Q: The target is the antitoxin YezG: MEEKLNEFYKGIAFQVTKMIPEEWDEVKIYGEVNPSAKTIFFYYLPAGVNEPIYSQTIPDKFSISAIDYLEAEDELSFLIEDLWDYTKGNYNEVWNNFTMSISKEGKLLVDFNYDLNEEDNPTKTRIIWAYQHFGLVPTSQYGKDLLDEYLGNNQTSID

The starting minibinder is: MEKTDEEILEAVKEALEELFEEVEEVEGEPIDEEEIEEIAEEFKERFDKLKSPRAKRVFAMAFLRHLENIAEYYGFPNLKKGIEKVLQ

Predicted complex (target, then binder):
């Protein structure tokens, strides 16, 4: 039971490790399984660096084929769907998204979220998640507006 | 609306060209047309090997989504808006 789950977690972690072409201190992975769309991304901290790297920038940053990256991302998506199928079929647990954290020492933390993500905009989902997990503020004006929308909604109830 | 393989490949190449044009405009880096052609050829090679029209559309949409994500991340609003229209 728990051994089989760890096999899925290690498979996902291994795939992401292969996708990062430098030494790193921490990786955090977001995976969302939705009948109409899937949202997958990760951020990592390069070794000795406090600024997280967004996974989609890896091909440009390291001059890696964008096509090779997308095929690796598709494999990651398959592994996450495989985990979802397993948890549904074997535990009758239907989670909507998860966060997996991986340290350079090999420590894995997995947090499943069973609440439906009501946000339809995957970019906003990522920006909120990155803010919550790393305190990141987007550099683009579009991203800043999305984060401000989220923060304004949470703060208007106080004021 | 059905798109042919050729229409999909052209849309992907146009989005890639728009990316390089906006990078040049924003960051001042010269357009590397050879790199554009290399990426477009690599995409086509992998695209042509897919067995079904659905798999081809999913692959192309994933690539366009990737370009949309990097357009947002780097602050290329014209490219992002253009890709959103194609994805709709």

Where do they meet?

A: Every structure and binding effect here is computed, not measured. The binder's second helix lies against target Ser65, Ile67, Asp68 and Glu71. Its third runs from target Ile67 and Leu70 past Gln56 and Thr57, reaching Arg126, Ser140 and Tyr142. Each round makes swaps in the baseline, the best binder so far.

Q: Is E42R+F43W predicted to bind worse than the starting design?

A: Yes, far worse. Binder Glu42 hydrogen-bonds to target Ser65 and, with Phe43, rests against target Ile67. Arginine might seem a better neighbour for negatively charged target Asp68, but the variant has no reliable placement, so its contacts are unknown.

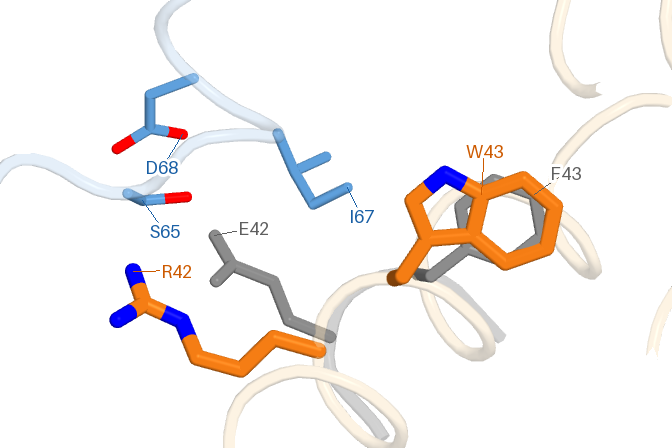
E42R+F43W overlaid near target Ser65, Ile67 and Asp68, with old side chains gray, new ones orange and target residues blue. The close-ups each come from a single predicted structure, whose polar contacts are dashed; the text goes by what most predictions agree on, which may be fewer bonds.

Q: Is H66R+Y73I+Y74G likely to harm binding?

A: Yes, severe harm is predicted. Binder His66 hydrogen-bonds to target Gln56, while the two tyrosines together cover target Tyr54 and Thr57. Removing all three rings may strip away too much packing surface, and no convincing complex emerges.

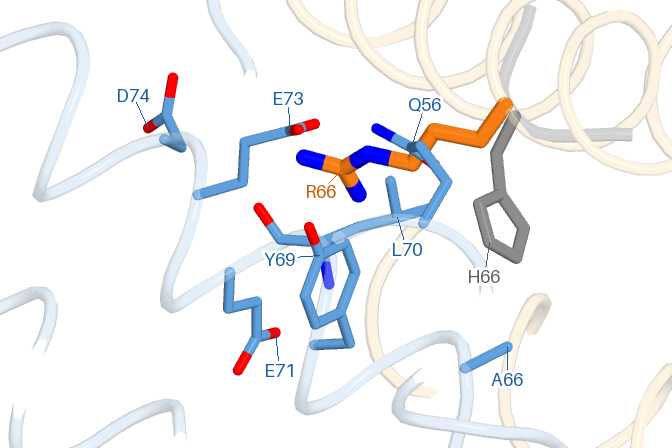
H66R overlaid near target Gln56, Ala66, Tyr69, Leu70, Glu71, Glu73 and Asp74.

Q: Does H66F+N69Q+F76Y bring stronger binding?

A: Yes, predicted binding strengthens, and this becomes the baseline. Binder Phe66 keeps histidine's packing against target Gln56, Pro59 and Leu70 and adds target Ala66 and Tyr69, a largely hydrophobic patch suited to a nonpolar ring. Histidine's hydrogen bond to target Gln56 goes, but binder Gln69, longer than asparagine, supplies one. Binder Tyr76, in a loop, makes no lasting contact. No swap can take sole credit.

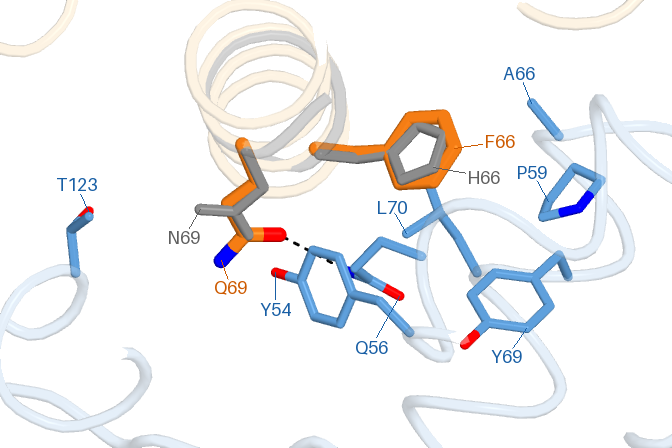
H66F+N69Q among target Tyr54, Gln56, Pro59, Ala66, Tyr69, Leu70 and Thr123.

Q: Does F66Y+Q69I+Y74F reduce the binder's hold?

A: Yes, the modelled hold is reduced. Binder Tyr66 gains a hydrogen bond to the backbone of target Gln56 but loses target Tyr69. Binder Ile69 touches target Tyr54 and Gln56 without glutamine's hydrogen bond, and binder Phe74 still meets target Thr57. The losses apparently outweigh the gains.

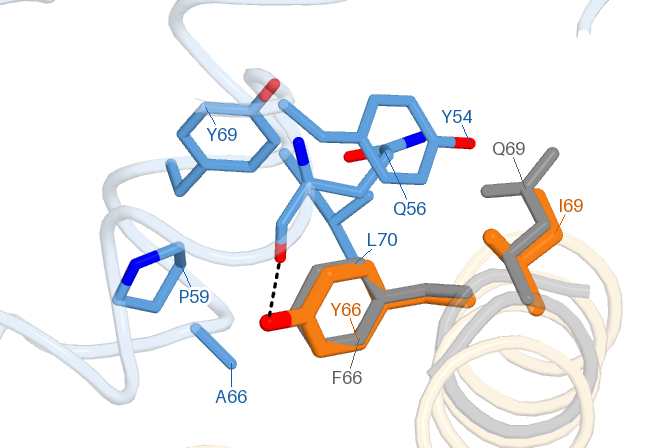
F66Y+Q69I among target Tyr54, Gln56, Pro59, Ala66, Tyr69 and Leu70.

Q: Tighter or looser after F59Y+A62Y?

A: Much looser in the prediction. On the binder's third helix, Phe59 only grazes target Ile67, and Ala62 only grazes target Leu70. Tyrosine in place of alanine may crowd the interface, though without a dependable bound structure that remains a guess.

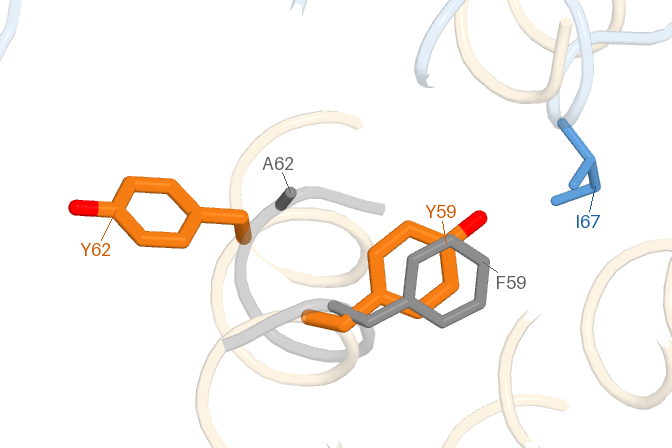
F59Y+A62Y overlaid near target Ile67.

Q: What does E42Y+F43M mean for binding?

A: Greatly reduced predicted binding. Binder Tyr42 still touches target Ile67 but lacks the hydrogen bond to target Ser65, and Met43 loses phenylalanine's contact. The binder shifts, breaking its Arg46 salt bridge to target Asp68 and its hydrogen bonds to target Gln56 and Thr139. Local swaps can thus disturb distant contacts.

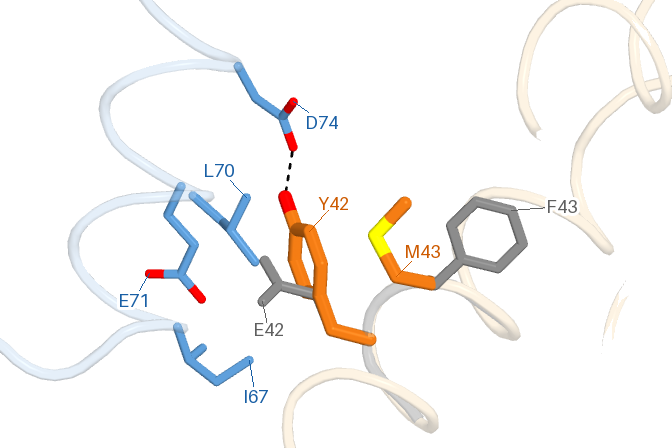
E42Y+F43M overlaid near target Ile67, Leu70, Glu71 and Asp74.

Q: Is R46V+E72D worse at binding than the baseline?

A: Yes, it is predicted to be far worse, with no trustworthy fit. Binder Arg46 forms salt bridges with target Asp68 and Glu71, which valine cannot do. Binder Glu72 pairs with target Arg126 and hydrogen-bonds to target Ser140; aspartate keeps the charge but may lack the reach.

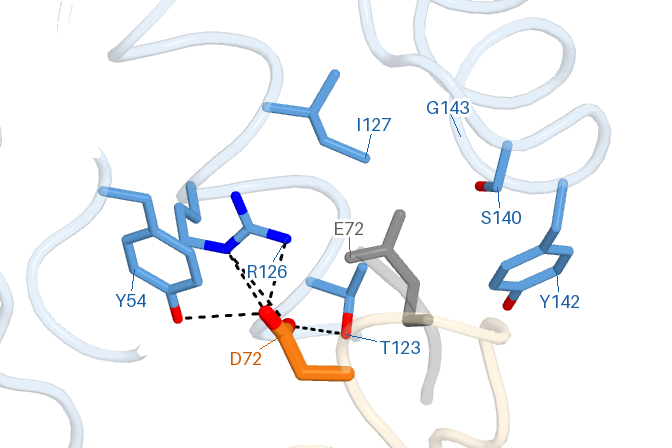
E72D among target Tyr54, Thr123, Arg126, Ile127, Ser140, Tyr142 and Gly143.

Q: Is A62F+Q69T+Y74R likely to be harmful?

A: Yes, it is expected to be very harmful, and the binder's position becomes uncertain. Threonine is probably too short to keep binder Gln69's hydrogen bond to target Gln56. Arginine replaces a ring lying against target Thr57, while phenylalanine adds bulk near target Leu70. Any of these could contribute.

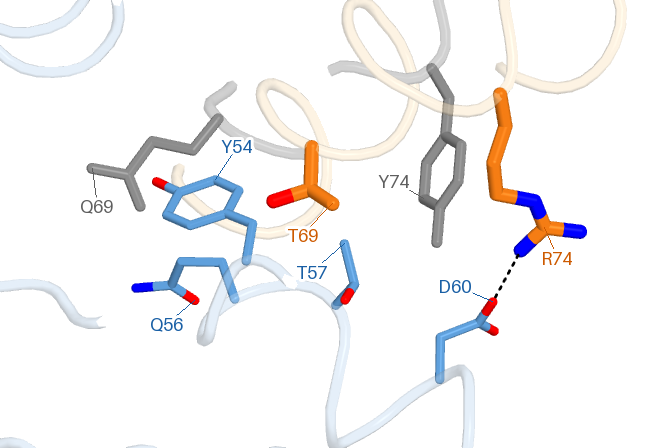
Q69T+Y74R among target Tyr54, Gln56, Thr57 and Asp60.

Q: Does V23A+F63L strengthen binding?

A: Yes, computed binding is stronger, and both swaps join the baseline. Binder Leu63 meets target Ile67 and Leu70 just as phenylalanine does, and position 23, in the binder's first helix, has no stable target contact either way. Binder Phe66 even loses touch with target Ala66, so the contacts don't explain the gain. Perhaps the smaller leucine fits more comfortably, or the binder's own packing changes.

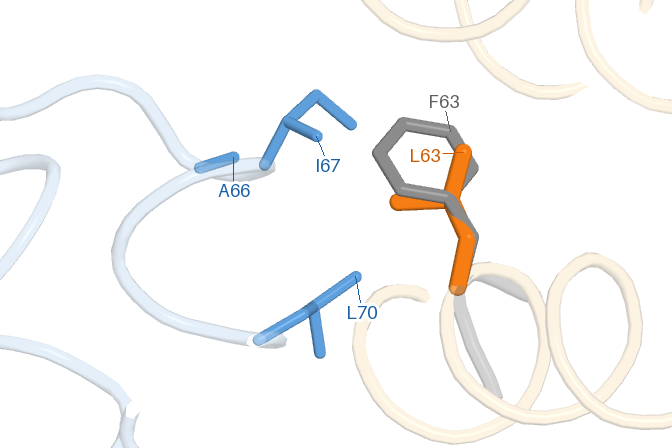
F63L beside target Ala66, Ile67 and Leu70.

Q: Does L63F+Q69I+Y73F weaken the hold?

A: Yes, the predicted hold drops sharply, leaving no credible arrangement. The swaps restore the ring beside target Ile67 and Leu70, remove the amide that bonds to target Gln56, and take the hydroxyl from binder Tyr73. That tyrosine's hydrogen bond to target Thr139 is a backbone one, so the hydroxyl's importance is unclear.

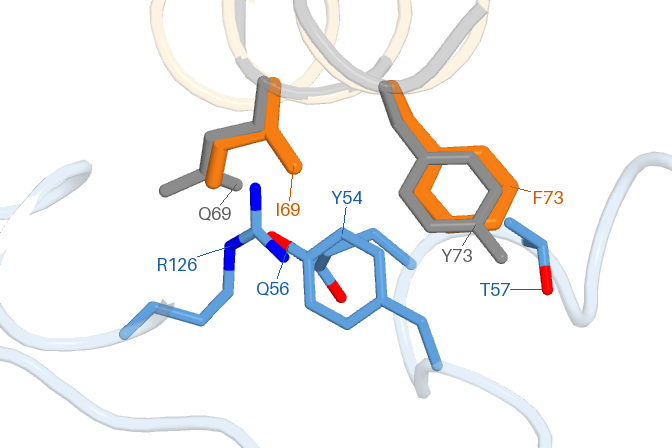
Q69I+Y73F overlaid near target Tyr54, Gln56, Thr57 and Arg126.

Q: Tighter or looser with I70L+V86A?

A: Looser, as modelled. Binder Leu70 keeps isoleucine's contact with target Gln56 and adds target Thr57, while position 86, in the binder's fourth helix, has no persistent contact before or after. The contacts offer no explanation; a smaller side chain at 86 might support the fold less well.

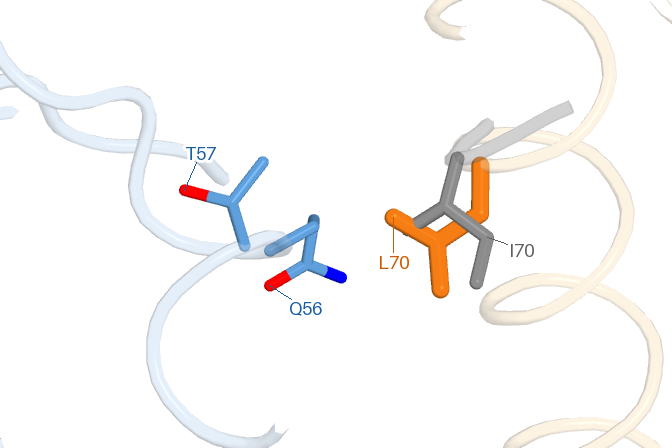
I70L beside target Gln56 and Thr57.

Q: What is the binding consequence of L63M+F66V+G75H?

A: A large predicted loss, with no well-defined complex. Valine probably cannot span target Gln56, Pro59, Tyr69 and Leu70 as binder Phe66 does. Methionine brings a more flexible chain beside target Ile67, and histidine may strain the binder loop where glycine skims target Ser140.

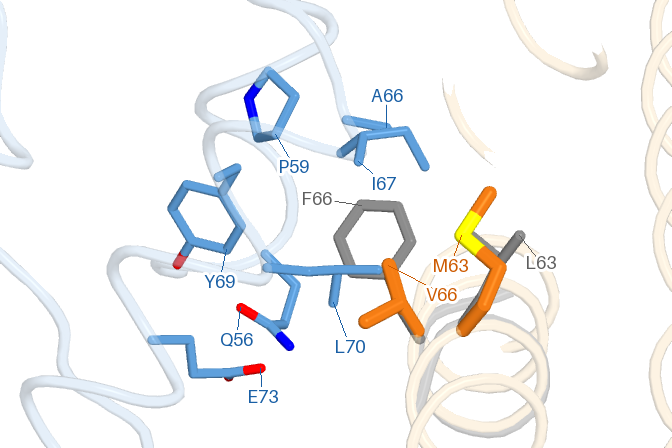
L63M+F66V overlaid near target Gln56, Pro59, Ala66, Ile67, Tyr69, Leu70 and Glu73.

Q: Does E42K+P53D+Y73V bind worse than the baseline?

A: Yes, far worse by prediction. Binder Lys42 loses glutamate's contacts with target Ser65 and Ile67, and binder Val73 loses tyrosine's with target Tyr54, Thr57 and Thr139. Binder position 53 has no regular contact in either form. The binder moves, also losing its Gln69 hydrogen bond and Ile70 packing at target Gln56, and its Glu72 packing at target Tyr142.

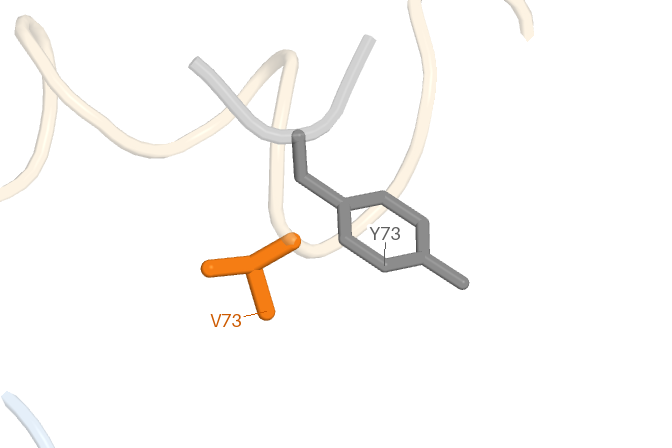
Y73V, with the old binder laid onto the variant's pose.

Q: Is L63I+G75A likely to hurt binding?

A: Yes, it is predicted to hurt badly. The binder repositions, with Ile63 no longer holding target Ile67 and Leu70, and Ala75 lacking glycine's faint contact with target Ser140. Isoleucine branches closer to the backbone than leucine, and alanine allows fewer loop shapes than glycine, so either could upset the fit.

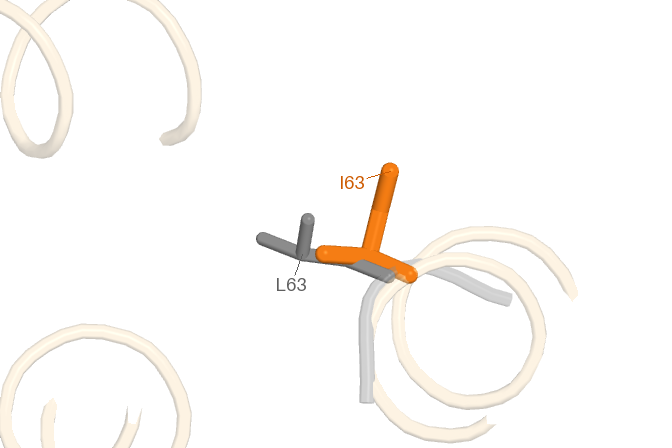
L63I, with the old binder laid onto the variant's pose.

Q: Does R46K+A62E+E72P give stronger binding?

A: No, predicted binding weakens greatly, and the binder cannot be placed with confidence. Proline cannot keep binder Glu72's salt bridge to target Arg126 and probably distorts the third helix. Lysine may bridge target Asp68 and Glu71 less well than arginine, and binder Glu62 puts a charge near hydrophobic target Leu70.

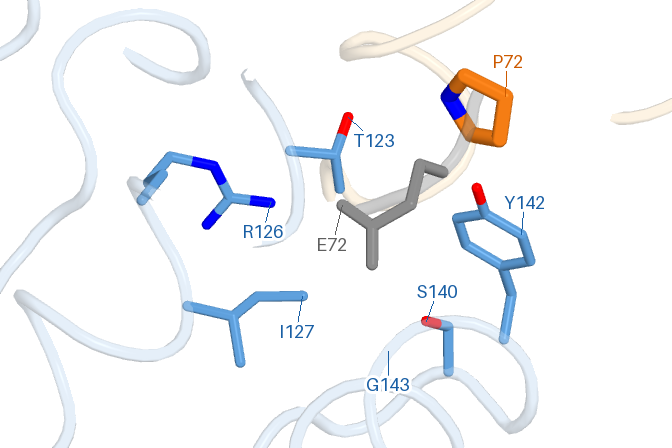
E72P overlaid near target Thr123, Arg126, Ile127, Ser140, Tyr142 and Gly143.

Q: Which design comes out best?

A: The one carrying V23A+F63L+H66F+N69Q+F76Y, predicted to bind far better than the start, with a confidently modelled interface: MEKTDEEILEAVKEALEELFEEAEEVEGEPIDEEEIEEIAEEFKERFDKLKSPRAKRVFAMALLRFLEQIAEYYGYPNLKKGIEKVLQ

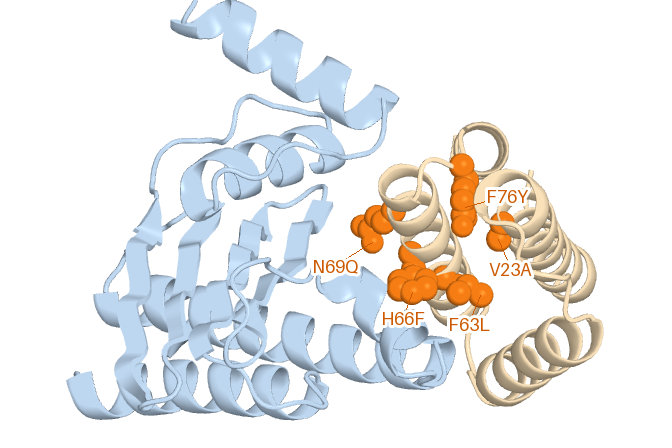
The whole final complex, with the target pale blue, the binder pale orange and side chains that differ from the start as orange spheres.

Q: So what does this target want from a binder?

A: The predictions favor a hydrophobic centre: binder Phe43 and Leu63 against target Ile67, with Leu63 also on target Leu70, and binder Phe66 across target Gln56, Pro59, Tyr69 and Leu70. Target Gln56 also takes a hydrogen bond from binder Gln69 and packing from binder Ile70. Binder Tyr73 lays a ring against target Tyr54 and Thr57, and in the final design binder Tyr74 hydrogen-bonds to target Asp60.

On the flanks they favor long charged side chains: binder Arg46 for target Asp68 and Glu71, binder Glu72 for target Arg126 and Ser140, and binder Glu42 for target Ser65, despite the like charge nearby.

They disfavor variants that enlarge binder Ala62, replace Gly75, put valine at 66 or isoleucine at 63, remove the ring at 73, or alter those charged residues. These swaps all come in combinations, so each is a caution rather than an isolated effect.